# Side-chain swaps in a minibinder against a Blautia HPr protein

Target, an HPr family phosphocarrier protein from Blautia: DRATRGIGNPTKFVIEPNIIVYTEKRGEKTMTVRKVQFESMDEVNRFLDVTEHFPFAVDLKRGSRTVNGKSILGVVSIGLGREMDFCAHVPELAPEITSSLGFCMR

Starting binder, 73 residues: PSLADLSNEQVEKILRRDEKENRQEIVRKYKEYKAEGLSFKERMKKLEALEDKQDQELLDFLEQVQKERAARQ

Folding the sequences together gives this model.
Amino acid sequence: DRATRGIGNPTKFVIEPNIIVYTEKRGEKTMTVRKVQFESMDEVNRFLDVTEHFPFAVDLKRGSRTVNGKSILGVVSIGLGREMDFCAHVPELAPEITSSLGFCMR
Amino acid sequence: PSLADLSNEQVEKILRRDEKENRQEIVRKYKEYKAEGLSFKERMKKLEALEDKQDQELLDFLEQVQKERAARQ
């Protein structure tokens, strides 16, 4: 499923010693959940500028739908203008992250 | 100059730059298709194809780096 491709993956392509490999990391026992909403593709792009380099997994959830929070088409598929759950696979968000995402937090 | 000469840091820098450019292309095309009147379903289909093409191009670059590194040894 394209929308779930890379769920939990910090970046789509990761460089490892002596070879470049794809990575996917799923499911942590502890997550931080916040409400977010995007009003435009520009806000989605800005969100991804912040999240693409997180060392931890990020999911966006609405109802039964879960998408990779680091995938532009995943995020768009869930729906602009709709409140969703931002699920970060860490016990808590650093203050600078929360500040950077203030524009889309609800 | 051979791709084998690139350090992992340099390869990563190129990759991150290209990934950002690819995302900006997706944003631009989404707006373009919407302005053209394509339905959401039609827009997503075209954008998914574009993303697949973009991803294949990045993979081809990484594979070429790997291939040239292997040939250097």

The binder's two helices cover a nonpolar helical surface that includes target M41, I72, L73 and V76, and extend to target loop residues F13 and I20. Charges also pair across the site: target D42, D49 and E52 meet basic residues on binder helix 1, while target R2, R5 and K12 meet acidic residues on binder helix 2. All structures and binding effects here are computed estimates, still to be tested by experiment.

## Round 1: K20H

K20H leaves predicted binding about level with the start. On binder helix 1, K20 forms a salt bridge with target D49, whereas the shorter histidine only grazes target D49 and E52. New contacts, including a hydrogen bond from binder Q24 to target N45, may compensate. The starting design remains the current lead.

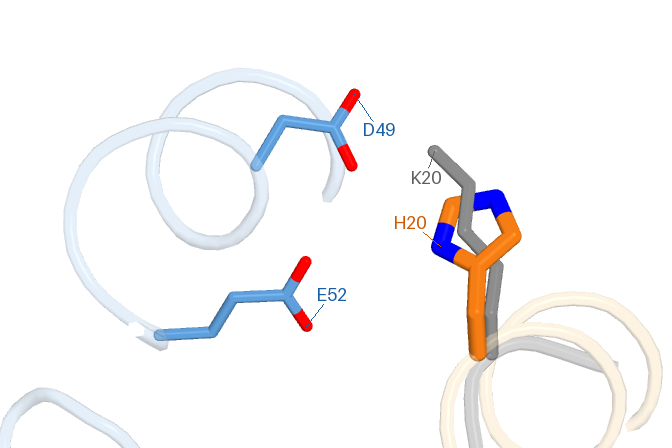
K20H beside target D49 and E52, with the old side chain gray, the new one orange and target residues blue. Dashes in these pictures mark polar contacts in a single prediction; a bond that most other predictions lack is treated as absent in the text.

## Round 2: M44Y

The predicted effect of M44Y is negative, and the swap is dropped. From binder helix 2, tyrosine rests against target L73 and S77 just as methionine does, but binder R16 loses its hydrogen bond to the target F13 backbone. The local contacts do not explain the decline.

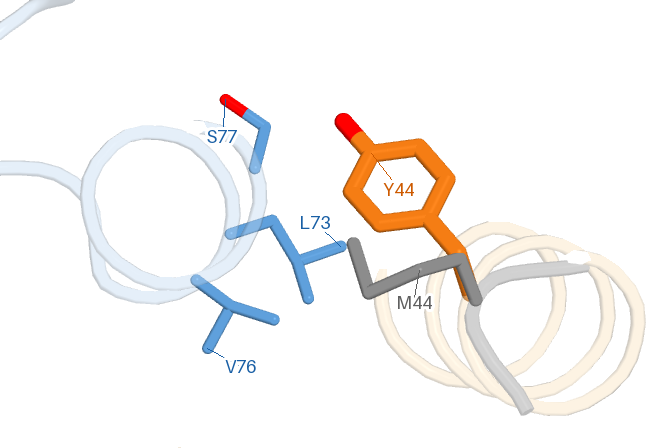
M44Y with target L73, V76 and S77.

## Round 3: V27I/Y30N

V27I/Y30N is far inferior by the score and is discarded. In the current lead, helix 1 sets V27 against target M41 and N45, and Y30 against target M41 and V76. The variant cannot be placed reliably. Losing the aromatic ring or crowding position 27 could be responsible, but the swaps are not separated.

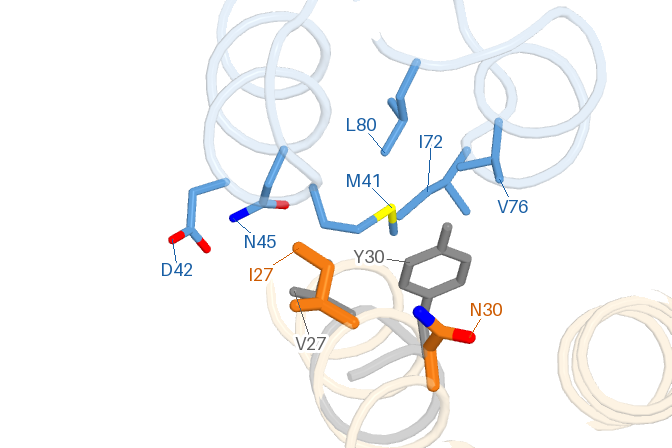
V27I/Y30N laid onto the earlier design's pose, near target M41, N45 and V76.

## Round 4: L62V

Predicted binding is much weaker with L62V, so leucine stays. L62 on binder helix 2 lies against target F13 and I20, and the variant has no dependable binding pose. Valine is also nonpolar but is shorter and less suited to helices, so reach or helix stability may matter.

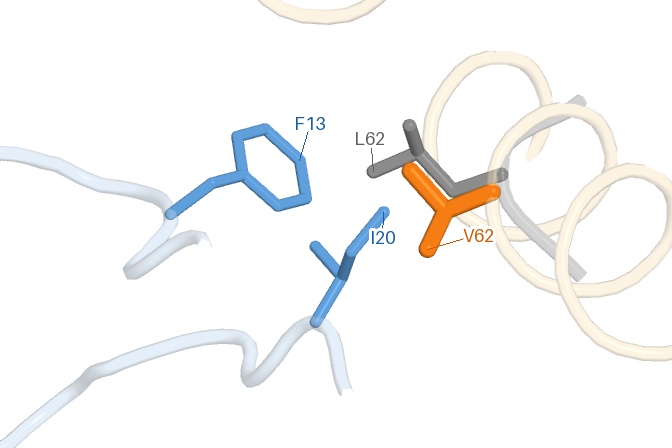
L62V with target F13 and I20.

## Round 5: D55F

D55F is about neutral by the score and is not adopted. Binder D55 forms salt bridges with target R5 and K12, while phenylalanine finds no lasting partner. These charge pairs appear dispensable, perhaps because water competes for them.

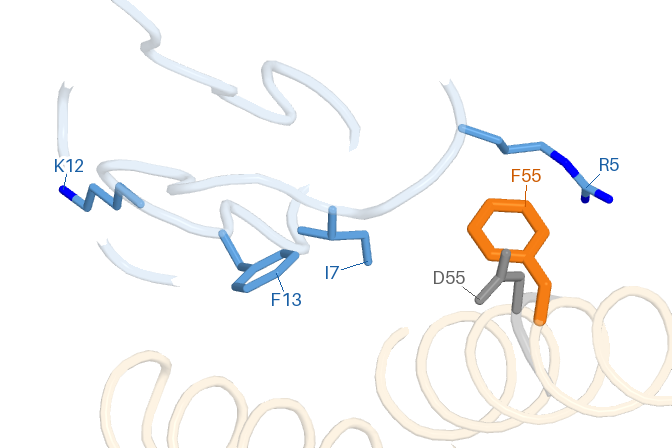
D55F with target R5, I7, K12 and F13.

## Round 6: R16K/K45E

R16K/K45E has a negative predicted effect and is set aside. Binder R16 hydrogen-bonds to target T11 and the F13 backbone; lysine keeps neither link, and binder L15 and L58 also leave target F13. Binder position 45 has no stable contact before or after. This points to R16K, although a charge effect from K45E remains possible.

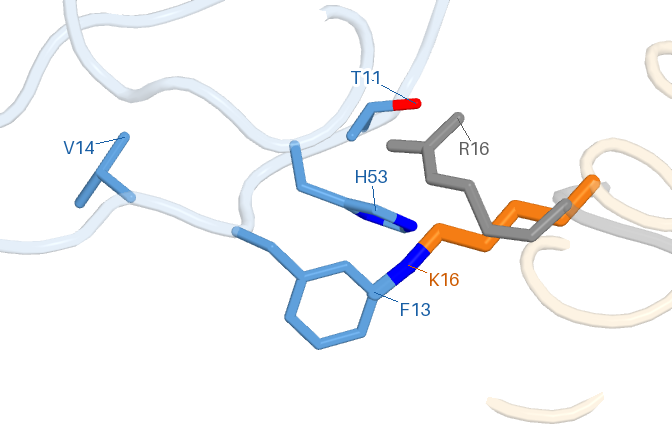
R16K with target T11 and F13.

## Round 7: R16Y/R23W

With R16Y/R23W, predicted binding is far weaker, and the current lead stands. No trustworthy pose emerges. Besides removing R16, the pair replaces binder R23, which forms salt bridges with target D49 and E52, hydrogen-bonds to target N45 and lies along target L48 and I72. Tryptophan cannot reproduce that mix of charge and flexible reach, a plausible cause, though neither swap is isolated.

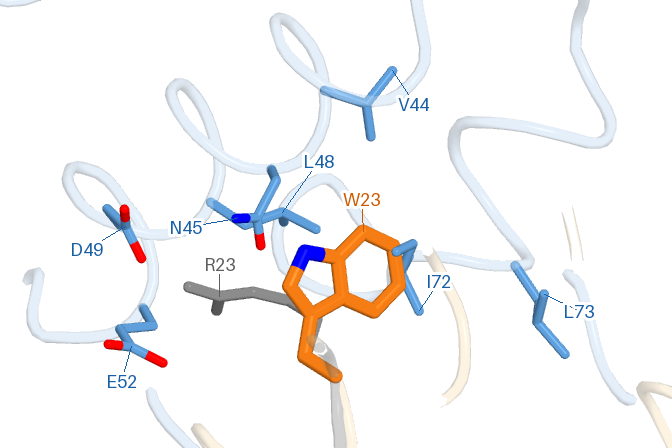
R23W laid onto the earlier design's pose, among target N45, L48, D49, E52 and I72.

## Round 8: R16Q/E19M

R16Q/E19M is superior by the score and becomes the current lead. On helix 1, E19 only skims target K12 and F13, whereas methionine settles against target G8, N9, P10 and F13. Binder Q16 gives up the arginine's hydrogen bonds. Elsewhere, binder D55 and L58 gain contact with target I7, and binder K20 pairs with target E52. A flexible nonpolar side chain probably suits this target loop better than a carboxylate, but the credit belongs to the pair.

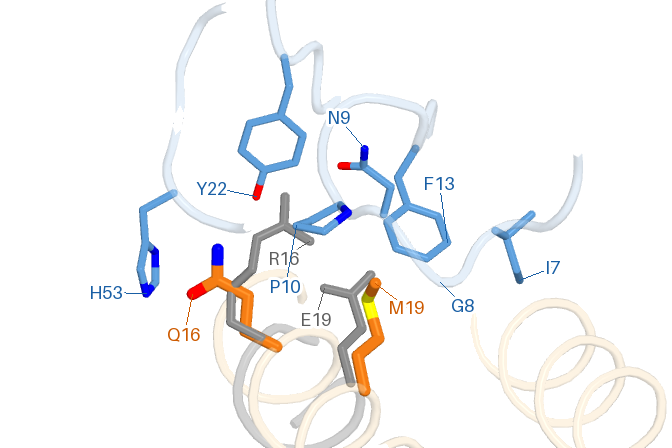
R16Q/E19M with target I7, G8, N9, P10 and F13.

## Round 9: E48D/Q66K

Against the new lead, E48D/Q66K weakens predicted binding and is rejected. Binder E48 touches both target R2 and L73; the shorter aspartate forms a salt bridge with R2 but misses L73. Binder E51 also loses its bridge to target R2. Binder position 66 goes from marginal contact to none that persists, which suggests the cost lies at position 48.

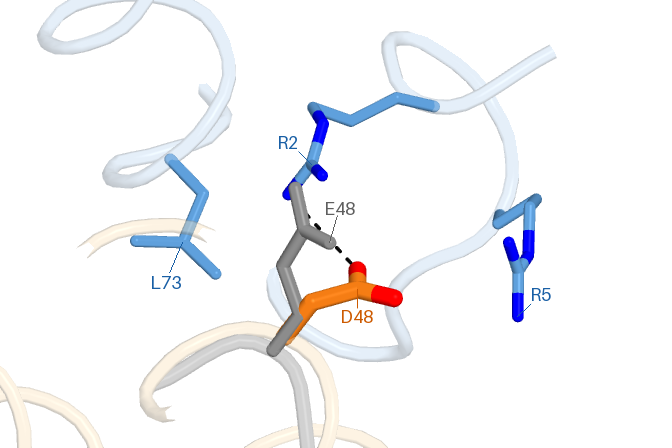
E48D with target R2, R5 and L73.

## Round 10: V11D/L59R

The predicted effect of V11D/L59R is negligible, and neither swap is kept. Binder V11 and L59 contact target I20 and I7 respectively, and their charged replacements hold neither. The pose shifts, and binder M19 loses much of its packing. These losses leave the level outcome unexplained.

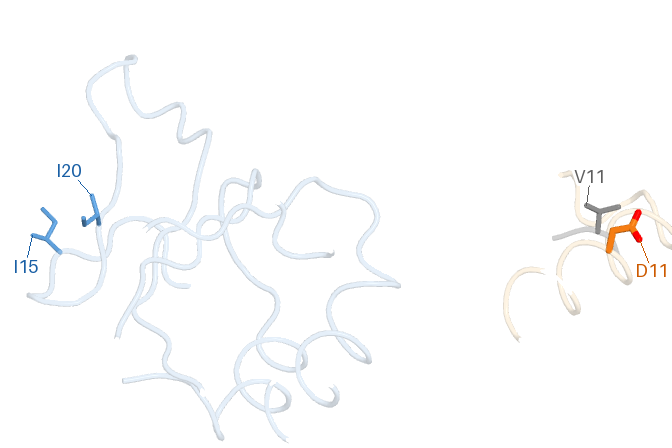
V11D with target I15 and I20.

## Round 11: Q66K

Q66K alone is comparable to the current lead by the score and is not retained. Glutamine brushes target I15 and E16, while lysine lies against E16. This neutral result strengthens the case that E48D causes the decline in round 9.

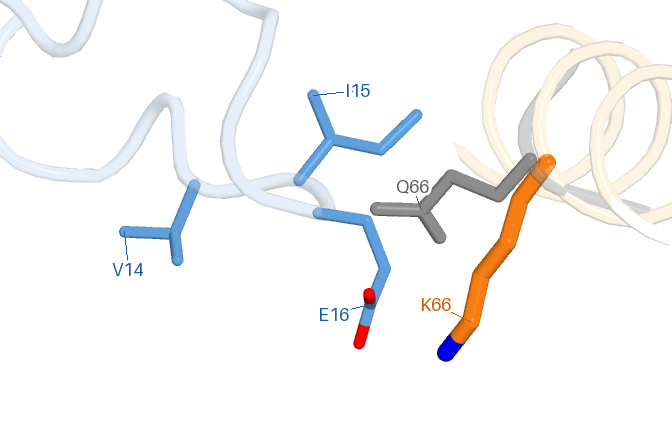
Q66K with target V14, I15 and E16.

## Round 12: M19I/E51F

M19I/E51F proves inferior by the score and is dropped. Of the methionine's partners, branched isoleucine keeps only target G8. Binder F51 touches target R5 and L73 but lacks the glutamate's salt bridge to target R2. Binder M44 and L47 also lose target L73, and binder F40 loses target V76. The ring may disturb helix 2 packing, though either swap could contribute.

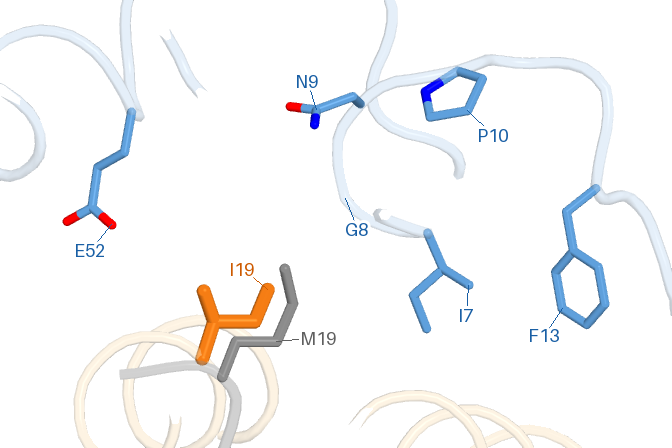
M19I with target G8, N9, P10 and F13.

## Round 13: E48S/Q73Y

For E48S/Q73Y the predicted effect is negative, leaving the current lead in place. Serine scarcely reaches target R2 and L73, both covered by the glutamate. The binder's terminal residue 73 makes no sustained contact in either form. As with aspartate, the likely problem is a short side chain at position 48.

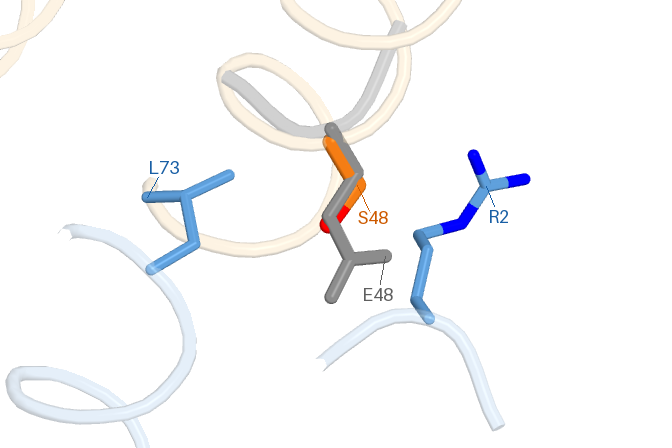
E48S with target R2 and L73.

## Round 14: M44A

M44A makes predicted binding much weaker and is discarded. Binder M44 spans target L73, V76 and S77, and the alanine variant yields no reliable placement. A methyl group probably leaves this largely nonpolar patch uncovered.

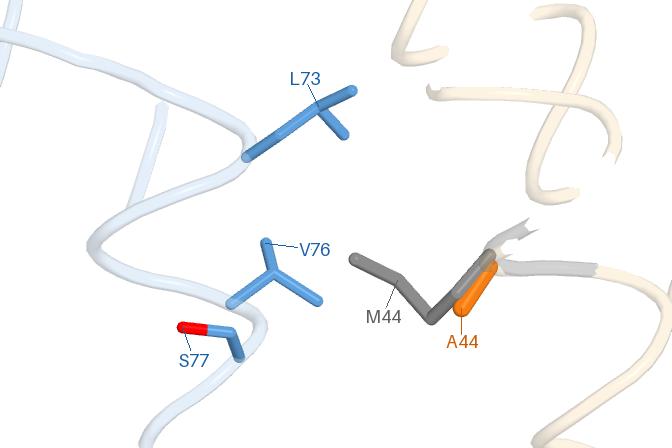
M44A laid onto the earlier design's pose, facing target L73, V76 and S77.

## Round 15: K20H

K20H, now added to R16Q/E19M, has a positive predicted effect and joins the current lead. The lysine's salt bridge to target E52 gives way to glancing contact with target D49 and E52. Binder Q24 gains a hydrogen bond to target N45, and binder I26 reaches target L73. The benefit seems indirect and dependent on background, since the same hydrogen bond appears in round 1 without a gain.

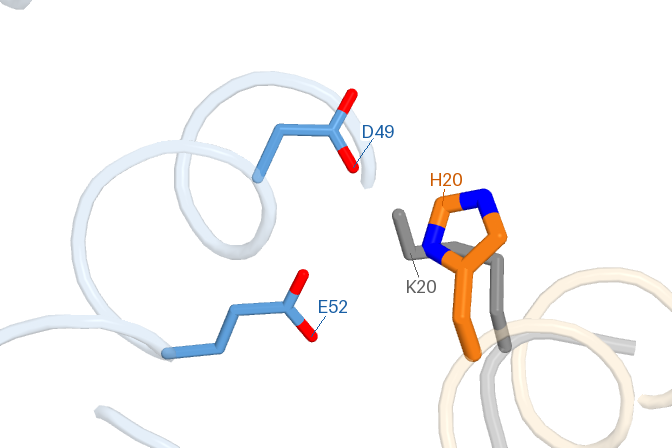
K20H with target D49 and E52.

## Round 16: M44Y/R69L

Predicted binding is weaker for M44Y/R69L, which is not carried forward. Tyrosine adds a hydrogen bond to the target L73 backbone but loses the methionine's contact with target V76. Leucine cannot replace the hydrogen bond from binder R69 to the target N18 backbone, and the pose shifts. Either loss could matter.

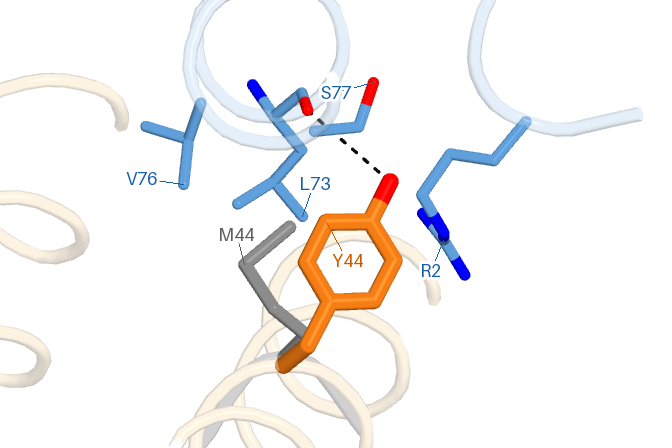
M44Y with target R2, L73, V76 and S77.

## Round 17: M44Y/Q66K

M44Y/Q66K roughly ties the current lead by the score and does not replace it. Tyrosine again trades target V76 for the L73 backbone hydrogen bond, while binder K66 only grazes target E16. Here binder R69 is retained and binder N8 gains a hydrogen bond to the target N18 backbone, which may help explain the difference from round 16.

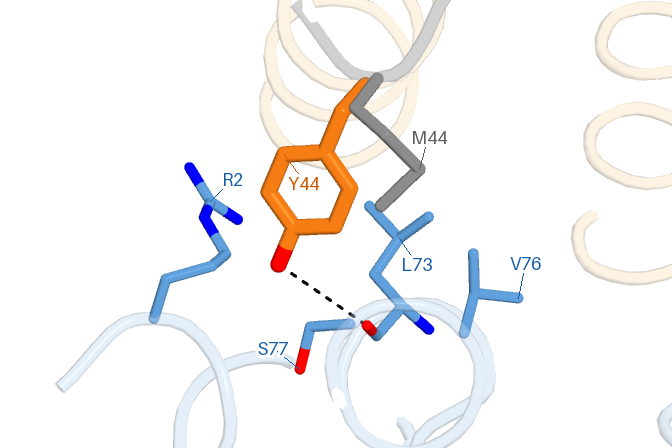
M44Y beside target R2, L73, V76 and S77.

## The final design and what the target favors

The best design, R16Q/E19M/K20H, is far superior to the start by the score: PSLADLSNEQVEKILQRDMHENRQEIVRKYKEYKAEGLSFKERMKKLEALEDKQDQELLDFLEQVQKERAARQ

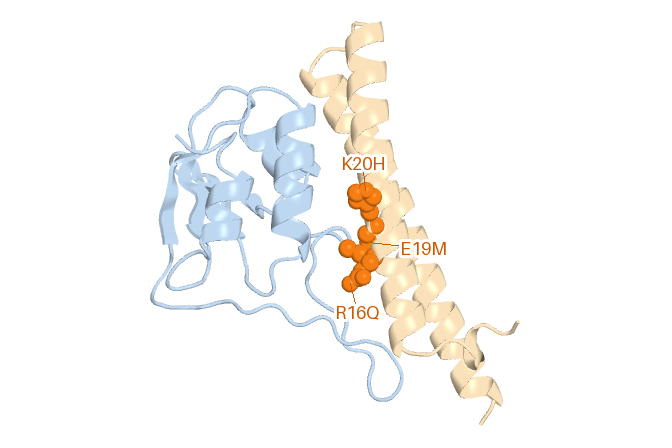
The final complex, with the target pale blue, the binder pale orange and side chains that differ from the start as orange spheres.

The predictions favor substantial nonpolar side chains over the target's hydrophobic surfaces. Binder M44 suits target L73 and V76, where alanine is very costly and tyrosine is at best neutral. Binder L62 is strongly preferred to valine near target F13. Paired swaps also support binder Y30 against target M41 and binder M19, accompanied by Q16, against target I7 and G8.

Among charged residues, the predictions favor long side chains that both pair and pack: binder R23 at target D49, E52 and I72, and binder E48 and E51 around target R2 and L73, although this evidence also comes from paired swaps. Salt bridges from binder positions 20 and 55 appear expendable, and H20 is favored once Q16 and M19 are present. The changes to avoid are shortening binder positions 44, 48 or 62 and, less certainly, removing the ring at 30 or placing aromatics at 23 or 51.